The target here is the small ribosomal subunit protein bS6 from Lebetimonas, a protein of the ribosome's small subunit. The stretch modelled may be only one domain of it.

Target sequence: MIRHYETMFILKPTLTDEEKEKNLQNMQELIAKEGGEVVALDKIGIRELAYPIKKFERGDYYIIYYKAPSNAMLELERQMRYNEDLLRFMTVKYENKKEIKRWEEMAKNVQ

Starting binder, 73 residues: MELELTLFRGENENILVVEHDGESLEFTFQSKFDIEPEDTMLLLILVRKILGEEVAEEIEEKIENGDYEVIDR

Modelled complex:
């Protein structure tokens, strides 16, 4: 069953542009491989963290909006958990019609 | 409408369910046993964006006070 997901993740600010792009490409390819569709990728940028993570005081924030079966989301989170380039991540699942409409509006506004 | 938080803890999956005004959003996160400060930081950013500042402030207070149910699965 396809669900609407929003995953926010934070990369180490010390990564090179090439390392950051590789992380983004790997995540999008994994979602596609597992039967999902990436709808939008929001590159929010480097921000100060309200709470230091692994002694980093800044992080490079991203949000990926995707539609996928639950196994794809779970595999993405499994890969993110062991990814040393990531500081933290959190996924939101959208289920009912009102929530999905809100998700669609947010994903559309990335452009 | 009232705001309720329920933390479901599982072997490979921890989910915070936020119930607000007939909506139920599920947040998965990295910590295994409880909500950690790092999780709260991301949660509040997302809730602020999705549900607004007032709901985010109420969630922050509930988390600080431990005002949420915990269900082990």
């Amino acid at each position: 069953m396809i669900r609407h997901y929003e995953t926010m993740f934070i990369l180490k600010p010390t990564l090179t542009d090439e390392e950051k792009e590789k992380n983004l490409q790997n995540m999008q390819e994994l979602i596609a491989k597992e039967g999902g569709e990436v709808v939008a990728l929001d590159k929010i940028g480097i921000r100060e963290l309200a709470y230091p993570i692994k002694k980093f005081e800044r992080g490079d924030y991203y949000i990926i909006y995707y539609k996928a079966p639950s196994n794809a989301m779970l595999e993405l989170e499994r890969q993110m958990r062991y990814n040393e380039d990531l500081l933290r991540f959190m996924t939101v699942k959208y289920e009912n019609k009102k929530e999905i409409k809100r998700w669609e509006e947010m994903a559309k506004n990335v452009q | 409408m009232e705001l309720e938080l329920t933390l479901f803890r599982g072997e490979n999956e921890n989910i915070l369910v936020v119930e607000h005004d007939g909506e139920s959003l599920e947040f998965t996160f990295q910590s295994k046993f409880d909500i950690e400060p790092e999780d709260t930081m991301l949660l509040l950013i997302l809730v602020r964006k999705i549900l607004g500042e007032e709901v985010a402030e109420e969630i922050e207070e509930k988390i600080e006070n431990g005002d949420y149910e915990v269900i082990d699965r």

Begin with the surface of the target that the binder covers. At its center is an exposed strand edge and a greasy patch, where the target's Met8, Ile10, Met90 and Val92 sit close together. Charge surrounds the grease: Arg88 on one side, Lys93, Lys98, Glu99 and Arg102 on the other. A loop, Leu49 to Ile53, closes off one end.

The starting binder meets this surface with two elements. Its third strand, around residues 23 to 29, pairs backbone to backbone with the target's Thr91 and Lys93. Its first helix, residues 37 to 50, lays Leu42, Leu46 and Ile50 over the grease. Every structure and every outcome below is computed, each binding call being a prediction from a modelled interface, and nothing has been measured.

Each mutant starts from the running best, the best design so far. Try to answer each question before reading on.

## Mutant 1: positions 13, 33 and 45

Would you be so kind as to tell me whether the mutant with Glu13 to Phe, Phe33 to Trp and Ile45 to Glu binds the target more tightly or more loosely than the starting design does?

Prediction: more tightly than the starting design. Positions 13 and 33 lie in loops and have no steady target contact before or after. On the helix, Ile45 packs against the target's Met8 and Tyr61; Glu45 keeps Met8, gives up Tyr61 and forms a salt bridge with Arg47. Opposite charges meeting may be part of the gain, but the three replacements come together and none can claim it. All three are carried forward.

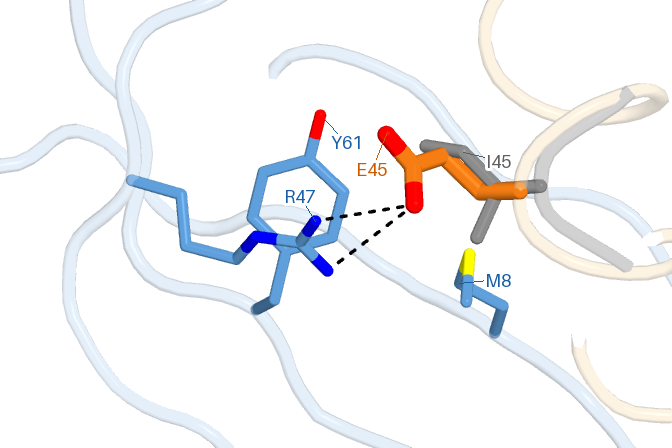
Ile45 to Glu beside the target's Met8, Arg47 and Tyr61, with the old side chain in gray, the new one in orange and the target's residues in blue. Throughout, dashed lines are the polar contacts of just the one model drawn; a bond that most other predictions lack is treated as absent in the text.

## Mutant 2: positions 21 and 38

How would binding to the target shift if the binder took on Asp21 to Glu and Glu38 to Asp?

Prediction: it would likely weaken. In a loop, Asp21 holds the target's Lys98 by a backbone hydrogen bond and a salt bridge; Glu21 keeps only the backbone bond. On the helix, Glu38 packs on Tyr51, Ile53 and Arg88. Asp38 gains a salt bridge with Arg88 but loses Tyr51, perhaps because its side chain is shorter. The running best stays as it was.

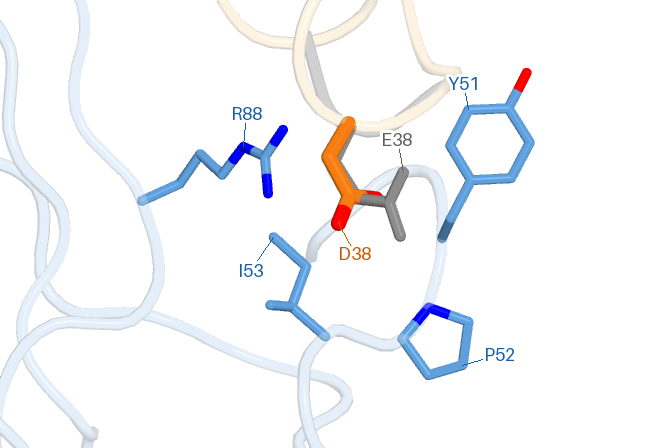
Glu38 to Asp near the target's Tyr51, Pro52, Ile53 and Arg88.

## Mutant 3: positions 25 and 36

Give me a call on Leu25 to Glu with Glu36 to Arg: keep, cut, or indifferent?

Prediction: cut; binding worsens by a large margin. Leu25, on the pairing strand, packs on the target's Tyr94 and Glu99. Glu25 finds a salt bridge with Arg102 but also sits near Glu99, a like charge. In the loop before the helix, Glu36 pairs with Arg88, whereas Arg36 faces it with the same charge. Repulsion at both sites is a plausible reason, though the two cannot be separated. The running best is unchanged.

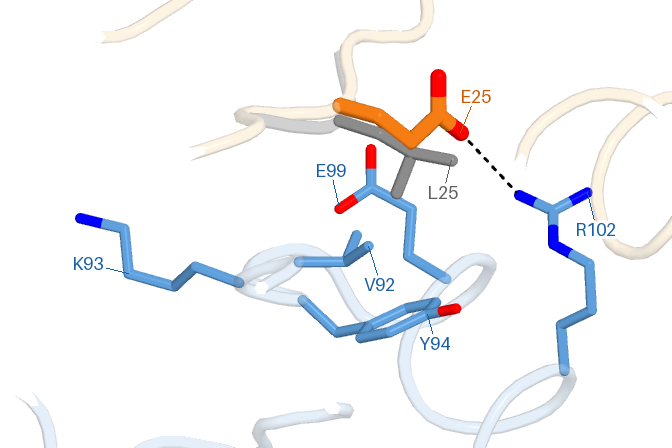
Leu25 to Glu among the target's Val92, Lys93, Tyr94, Glu99 and Arg102.

## Mutant 4: positions 39, 41 and 50

Would you keep the mutant with Asp39 to Trp, Met41 to Tyr and Ile50 to Asp, or drop it?

Prediction: drop it; binding suffers badly. All three sit on the helix. Asp39 trades its salt bridge with the target's Arg88 for Trp packing on Arg88 and Met90. Met41 touches Leu49, Ala50 and Ile53, while Tyr41 reaches only Ala50. Ile50 packs on Val92 and Met106; Asp50 loses Val92, gains a hydrogen bond to Tyr94 and lies near the like charge of Glu6. Putting a charge where grease was is a likely cost, but the blame remains shared. The running best stands.

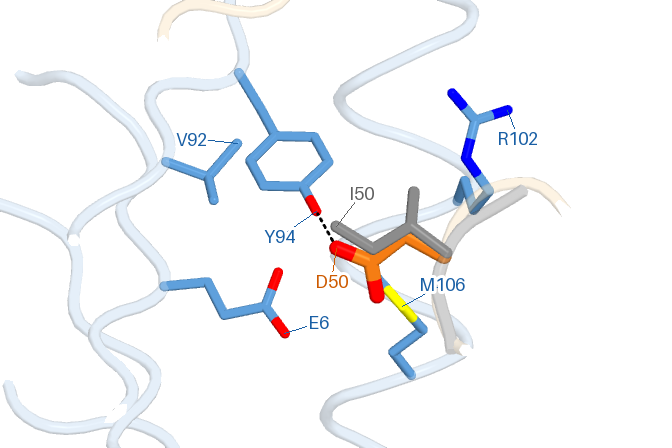
Ile50 to Asp among the target's Glu6, Val92, Tyr94, Arg102 and Met106.

## Mutant 5: positions 32 and 36

Is the pair Lys32 to Glu and Glu36 to Gln likely to strengthen binding?

Prediction: no, probably neutral. Both positions are in the loop leading to the helix. Lys32 lies near the target's Arg81, two like charges together; Glu32 has no steady contact. Glu36 has a salt bridge with Arg88, and the uncharged Gln36 scarcely meets it. Relief at one site may offset loss at the other, or neither may matter much. Neither replacement is carried forward.

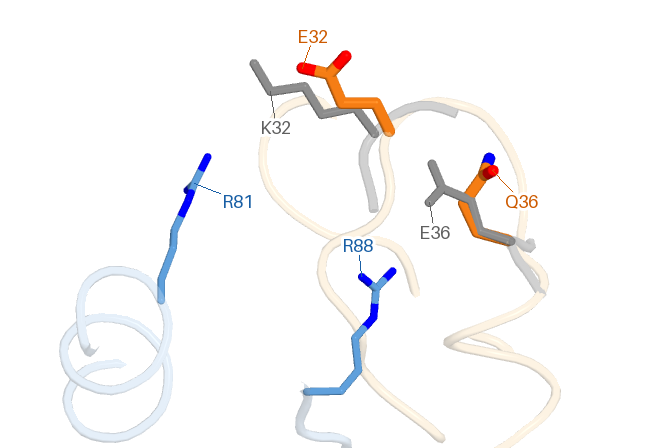
Lys32 to Glu and Glu36 to Gln near the target's Arg81 and Arg88.

## Mutant 6: positions 23, 42 and 45

Would you be so kind as to tell me whether the mutant with Glu23 to Arg, Leu42 to Glu and Glu45 to Gln binds more tightly or more loosely than the running best?

Prediction: far more loosely, unfortunately. Glu23, on the strand, packs on the target's Lys98 and Glu99 and pairs with Arg102. Leu42, on the helix, packs on Ile10, Arg88, Phe89 and Met90. Glu45 touches Met8 and pairs with Arg47. The model cannot place this mutant reliably, so there are no new contacts to compare. Arg23 would bring positive charge towards Lys98 and Arg102, and Glu42 would bring charge into grease; either could contribute. The running best holds.

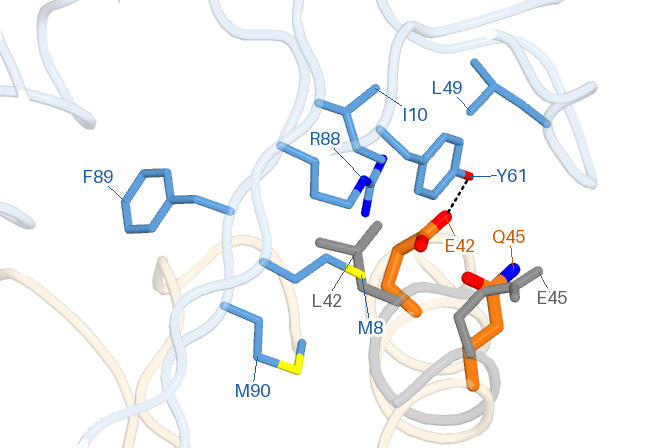
Leu42 to Glu and Glu45 to Gln around the target's Met8, Ile10, Leu49, Tyr61, Arg88, Phe89 and Met90.

## Mutant 7: positions 42, 43 and 49

How would binding shift if the binder took on Leu42 to Tyr, Leu43 to Phe and Lys49 to Arg?

Prediction: it would likely weaken. Tyr42 actually touches more of the target than Leu42 did, reaching Met8 and the loop from Leu49 to Ile53, with a hydrogen bond to the backbone of Tyr51. It no longer packs on Phe89 or Met90, however. Phe43 still packs on Met90, and Arg49 keeps Ile63 while adding a hydrogen bond to Tyr65. These contacts do not by themselves explain the loss. The running best remains.

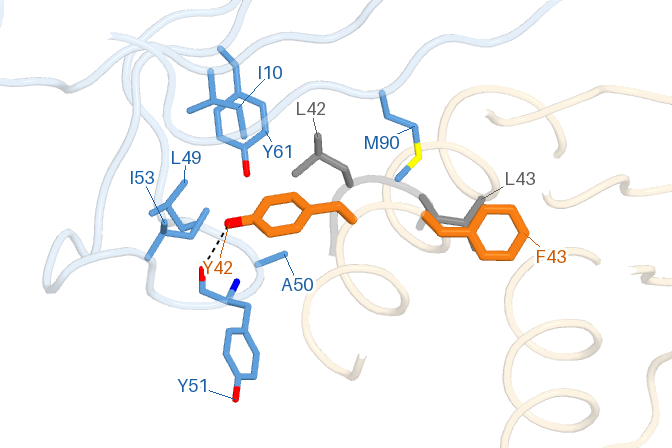
Leu42 to Tyr and Leu43 to Phe near the target's Ile10, Leu49, Ala50, Tyr51, Ile53, Tyr61 and Met90.

## Mutant 8: positions 23 and 28

Give me a call on Glu23 to Tyr with Thr28 to Ile: keep, cut, or indifferent?

Prediction: keep; binding improves. Both residues are on the pairing strand. Glu23 has a salt bridge with the target's Arg102; Tyr23 gives that up and packs on Lys98, Glu99 and Arg102 together. Ile28 keeps the backbone pairing with Thr91 and adds packing on Thr91 and Met73. A broad ring and a greasy side chain plausibly bury more surface here, though the share of each is unknown. Both are carried forward into the new running best.

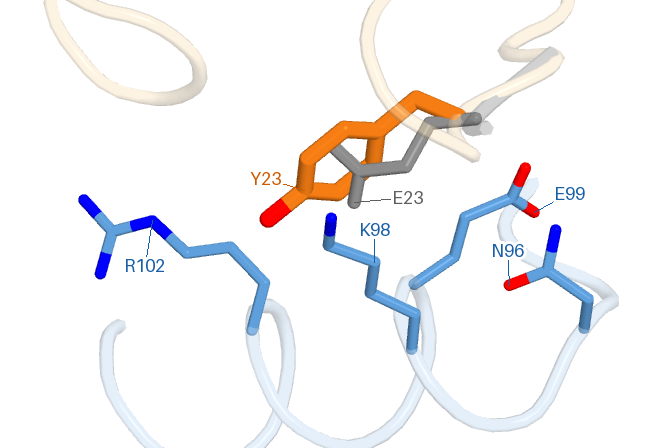
Glu23 to Tyr near the target's Asn96, Lys98, Glu99 and Arg102.

## Mutant 9: positions 21, 29 and 42

Would you keep the mutant with Asp21 to Leu, Phe29 to Tyr and Leu42 to Val, or drop it?

Prediction: either way; binding doesn't shift. Leu21 keeps the backbone hydrogen bond to the target's Lys98 but not the salt bridge. Tyr29, on the strand, packs on Met90 just as Phe29 did. Val42 holds Met8, Arg88 and Met90 and loses Ile10 and Phe89, as a smaller side chain might. The contacts lost seem to cost little in this combination. The running best stays in place.

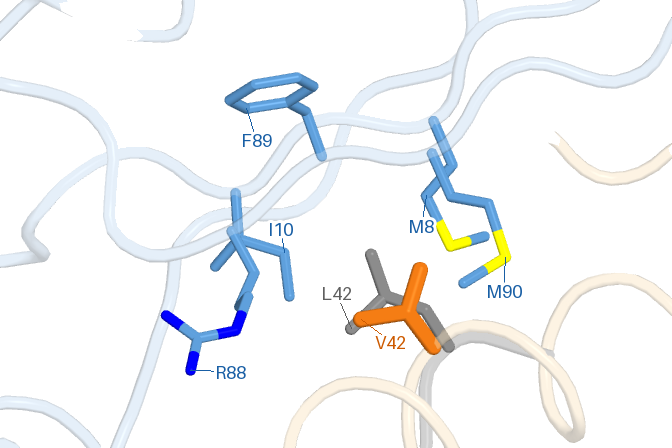
Leu42 to Val among the target's Met8, Ile10, Arg88, Phe89 and Met90.

## Mutant 10: positions 29, 41 and 45

Is the set Phe29 to Leu, Met41 to Ile and Glu45 to Met likely to strengthen binding?

Prediction: no, probably neutral. Leu29 still packs on the target's Met90. On the helix, Met41 touches Leu49 and Ala50, while Ile41 moves to Tyr51 and Ile53. Met45 swaps the salt bridge with Arg47 for packing on Tyr61, and keeps Met8. One set of contacts replaces another of similar worth, it seems. The running best is not replaced.

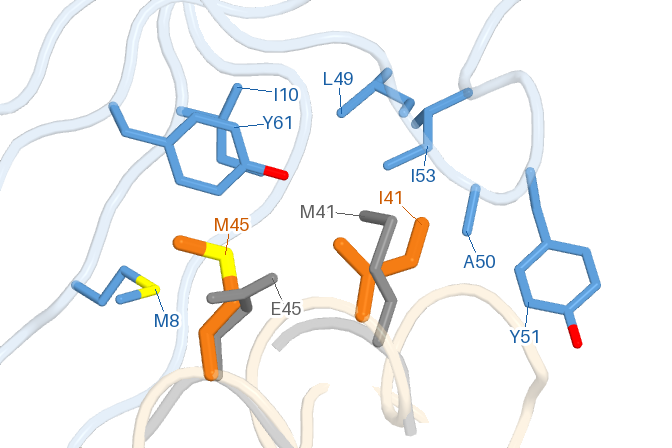
Met41 to Ile and Glu45 to Met near the target's Met8, Ile10, Leu49, Ala50, Tyr51, Ile53 and Tyr61.

## Mutant 11: positions 41 and 42

Would you be so kind as to tell me whether the mutant with Met41 to Glu and Leu42 to Glu binds more tightly or more loosely than the running best?

Prediction: much more loosely. Glu41 keeps the target's Ala50 but loses Leu49. Glu42 still reaches Met8, Ile10 and Arg88 and gains a hydrogen bond to Tyr61, yet it gives up Phe89 and Met90. A charged group pressed into a greasy patch probably pays a price that one hydrogen bond does not repay. Which replacement does more harm is not settled here. The running best carries on.

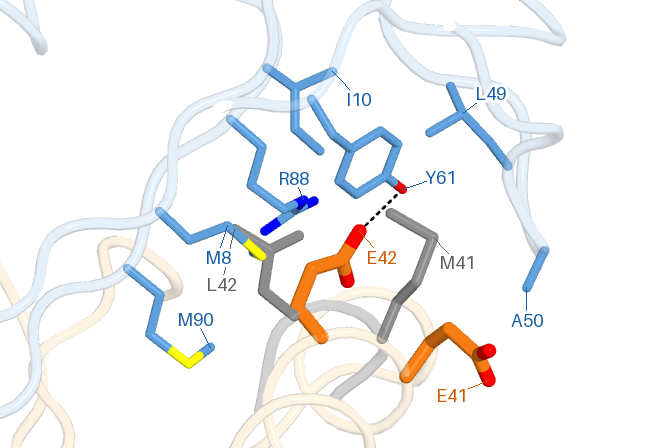
Met41 to Glu and Leu42 to Glu around the target's Met8, Ile10, Leu49, Ala50, Tyr61, Arg88 and Met90.

## Mutant 12: positions 30, 38 and 46

How would binding shift if the binder took on Gln30 to Asp, Glu38 to Ala and Leu46 to Lys?

Prediction: it would weaken greatly. In the loop after the strand, Asp30 turns a hydrogen bond with the target's Arg81 into a salt bridge. Ala38 loses Ile53. Leu46, on the helix, packs on Glu6, Met8, Met90 and Val92; Lys46 pairs with Glu6 but abandons Met90 and Val92. Losing that greasy packing is a likely contributor, though not an isolated one. The running best is untouched.

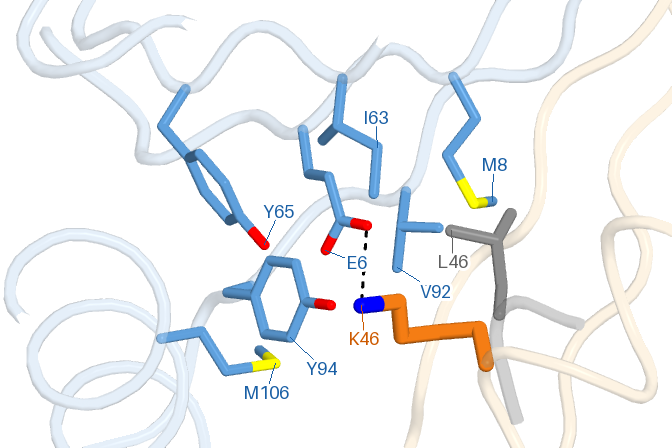
Leu46 to Lys among the target's Glu6, Met8, Ile63, Tyr65, Val92, Tyr94 and Met106.

## Mutant 13: positions 38 and 42

Give me a call on Glu38 to Asp with Leu42 to Phe: keep, cut, or indifferent?

Prediction: cut; binding worsens. Asp38 pairs with the target's Arg88 but loses Tyr51 and Ile53. Phe42 packs on the same residues as Leu42: Met8, Ile10, Arg88, Phe89 and Met90. Around them, Glu36 loses its salt bridge with Arg88, and Met41 loses Leu49. A bulkier ring may crowd its neighbors, but the shorter Asp38 could equally be at fault. The running best keeps its place.

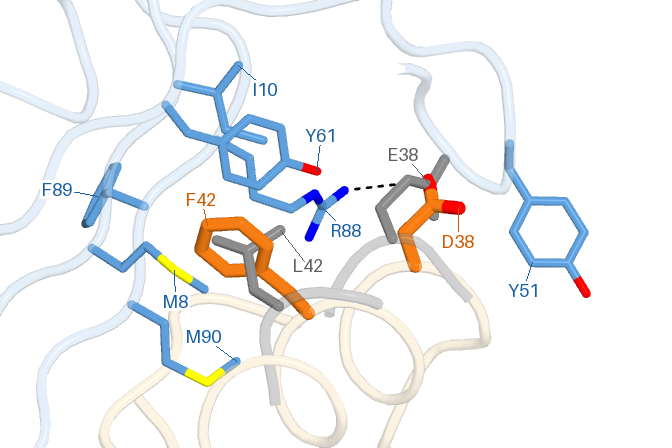
Glu38 to Asp and Leu42 to Phe near the target's Met8, Ile10, Tyr51, Tyr61, Arg88, Phe89 and Met90.

## Mutant 14: positions 21 and 27

Would you keep the mutant with Asp21 to His and Phe27 to Glu, or drop it?

Prediction: drop it; binding suffers severely. Asp21 holds the target's Lys98, and Phe27, mid-strand, packs on Met90 and Val92. The model gives no trustworthy placement for the mutant, so its contacts cannot be read. Glu27 would set a charge against two greasy residues, a reasonable suspect but not a proven one. The running best persists.

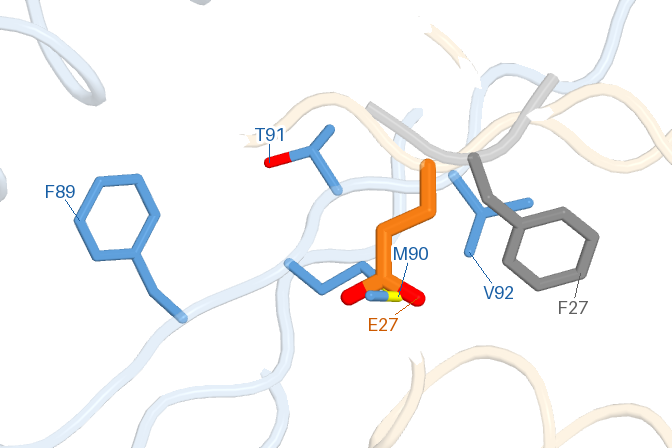
Phe27 to Glu laid onto the earlier design's pose, near the target's Phe89, Met90, Thr91 and Val92.

## Mutant 15: positions 30, 41 and 45

Is the set Gln30 to Glu, Met41 to Glu and Glu45 to Ile likely to strengthen binding?

Prediction: no, probably neutral. Glu30 packs on the target's Arg81 but loses Phe89. Glu41 keeps Leu49 and Ala50 and adds hydrogen bonds to Tyr61 and to the backbone of Ala50. Ile45 gives up the salt bridge with Arg47 and packs on Met8 and Tyr61. Position 41 lies by a loop at the edge of the patch, where a polar group can evidently find partners. The running best does not change.

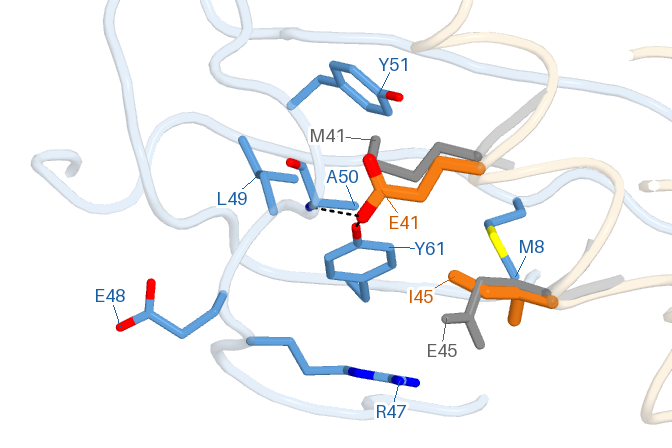
Met41 to Glu and Glu45 to Ile near the target's Met8, Arg47, Glu48, Leu49, Ala50, Tyr51 and Tyr61.

## Mutant 16: positions 23 and 50

Would you be so kind as to tell me whether the mutant with Tyr23 to Arg and Ile50 to Phe binds more tightly or more loosely than the running best?

Prediction: far more loosely. Tyr23 packs on the target's Lys98, Glu99 and Arg102; Arg23 only grazes Glu99. Phe50 keeps Met106 and picks up Tyr94, Glu99 and Arg102 as packing partners, but loses Val92 and its backbone hydrogen bond to Arg102. The contacts of Asp21 and Gly22 with Lys98 and Asn96 vanish too. Positive charge near Lys98 and Arg102 probably hurts, with Phe50's share unclear. The running best survives.

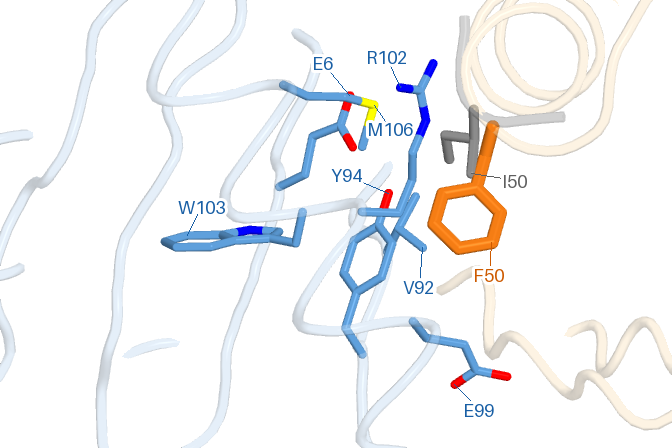
Ile50 to Phe among the target's Glu6, Val92, Tyr94, Glu99, Arg102, Trp103 and Met106.

## Mutant 17: positions 23 and 36

How would binding shift if the binder took on Tyr23 to Ala and Glu36 to Ala?

Prediction: it would likely weaken. Ala23 packs only on the target's Glu99, leaving Lys98 and Arg102 uncovered. Ala36 loses the salt bridge with Arg88 and hardly meets it. Ala is probably too small to cover what Tyr23 covers, though the change at 36 may add to the loss. The running best stays.

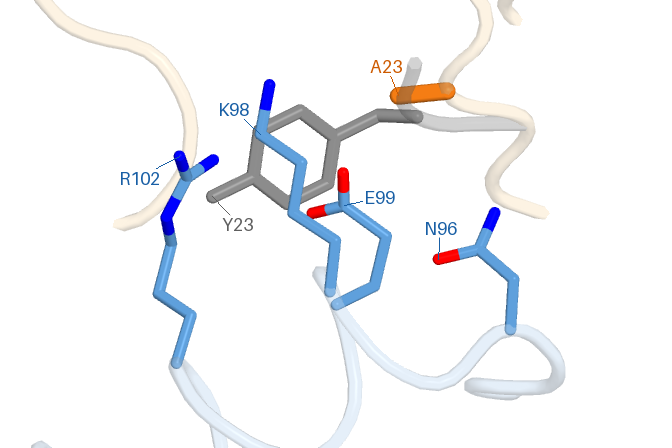
Tyr23 to Ala near the target's Asn96, Lys98, Glu99 and Arg102.

## Mutant 18: positions 21, 41 and 42

Give me a call on Asp21 to Tyr, Met41 to Trp and Leu42 to Glu: keep, cut, or indifferent?

Prediction: cut; binding worsens. Tyr21 keeps its backbone hydrogen bond to the target's Lys98 but no salt bridge. Trp41 packs on Ala50 and misses Leu49. Glu42 gains a salt bridge with Arg88 and a hydrogen bond to Tyr61, and again loses Phe89 and Met90. Its new polar contacts do not seem to make up for the lost grease, though the other two replacements may share the blame. None is carried forward.

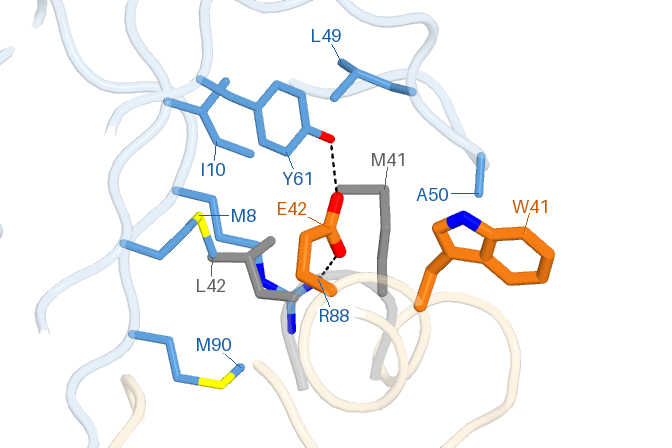
Met41 to Trp and Leu42 to Glu around the target's Met8, Ile10, Leu49, Ala50, Tyr61, Arg88 and Met90.

## The best design

The overall best is the eighth mutant, which carries Phe13, Tyr23, Ile28, Trp33 and Glu45. Its predicted binding is far better than that of the starting design.

Final binder: MELELTLFRGENFNILVVEHDGYSLEFIFQSKWDIEPEDTMLLLELVRKILGEEVAEEIEEKIENGDYEVIDR

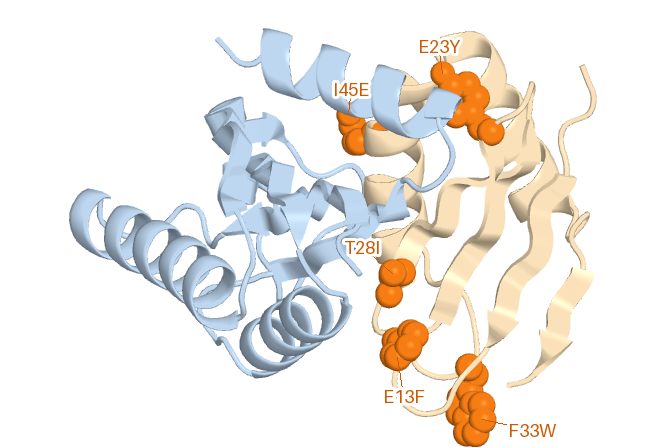
The whole final complex, with the target in pale blue, the binder in pale orange and the side chains that differ from the start as orange spheres.

## What this target wants from a binder

The predictions favor a greasy helix face over the target's Met8, Ile10, Met90 and Val92. Position 42 is the clearest case: all three mutants with Glu there lose binding, and those with Tyr or Phe do too, always in company. Val passes in one neutral combination. A medium-sized, greasy side chain such as Leu looks safest. Leu46 and Ile50 appear to want the same, since every mutant that changes them falls far behind, though never through that change alone.

On the strand, keep the backbone pairing with the target's Thr91 and Lys93, and keep Leu25 and Phe27 greasy; Glu at either belongs to a much weaker mutant. Position 29 is more relaxed, as Phe, Tyr and Leu all pack on Met90. At 23, a broad aromatic suits the target's Lys98, Glu99 and Arg102. Arg and Ala both do worse there, and Arg brings the wrong charge.

The rim is more forgiving. Position 45 accepts Glu, Met or Ile in neutral combinations, and 41 accepts Ile or Glu. Glu38 seems better left alone. Asp21's salt bridge with Lys98 looks useful but not essential. At 36, Glu suits Arg88 and Gln may be tolerated, while Arg is best avoided.

Above all, avoid burying charge in the greasy patch, even where it finds a polar partner, and avoid setting like charges face to face.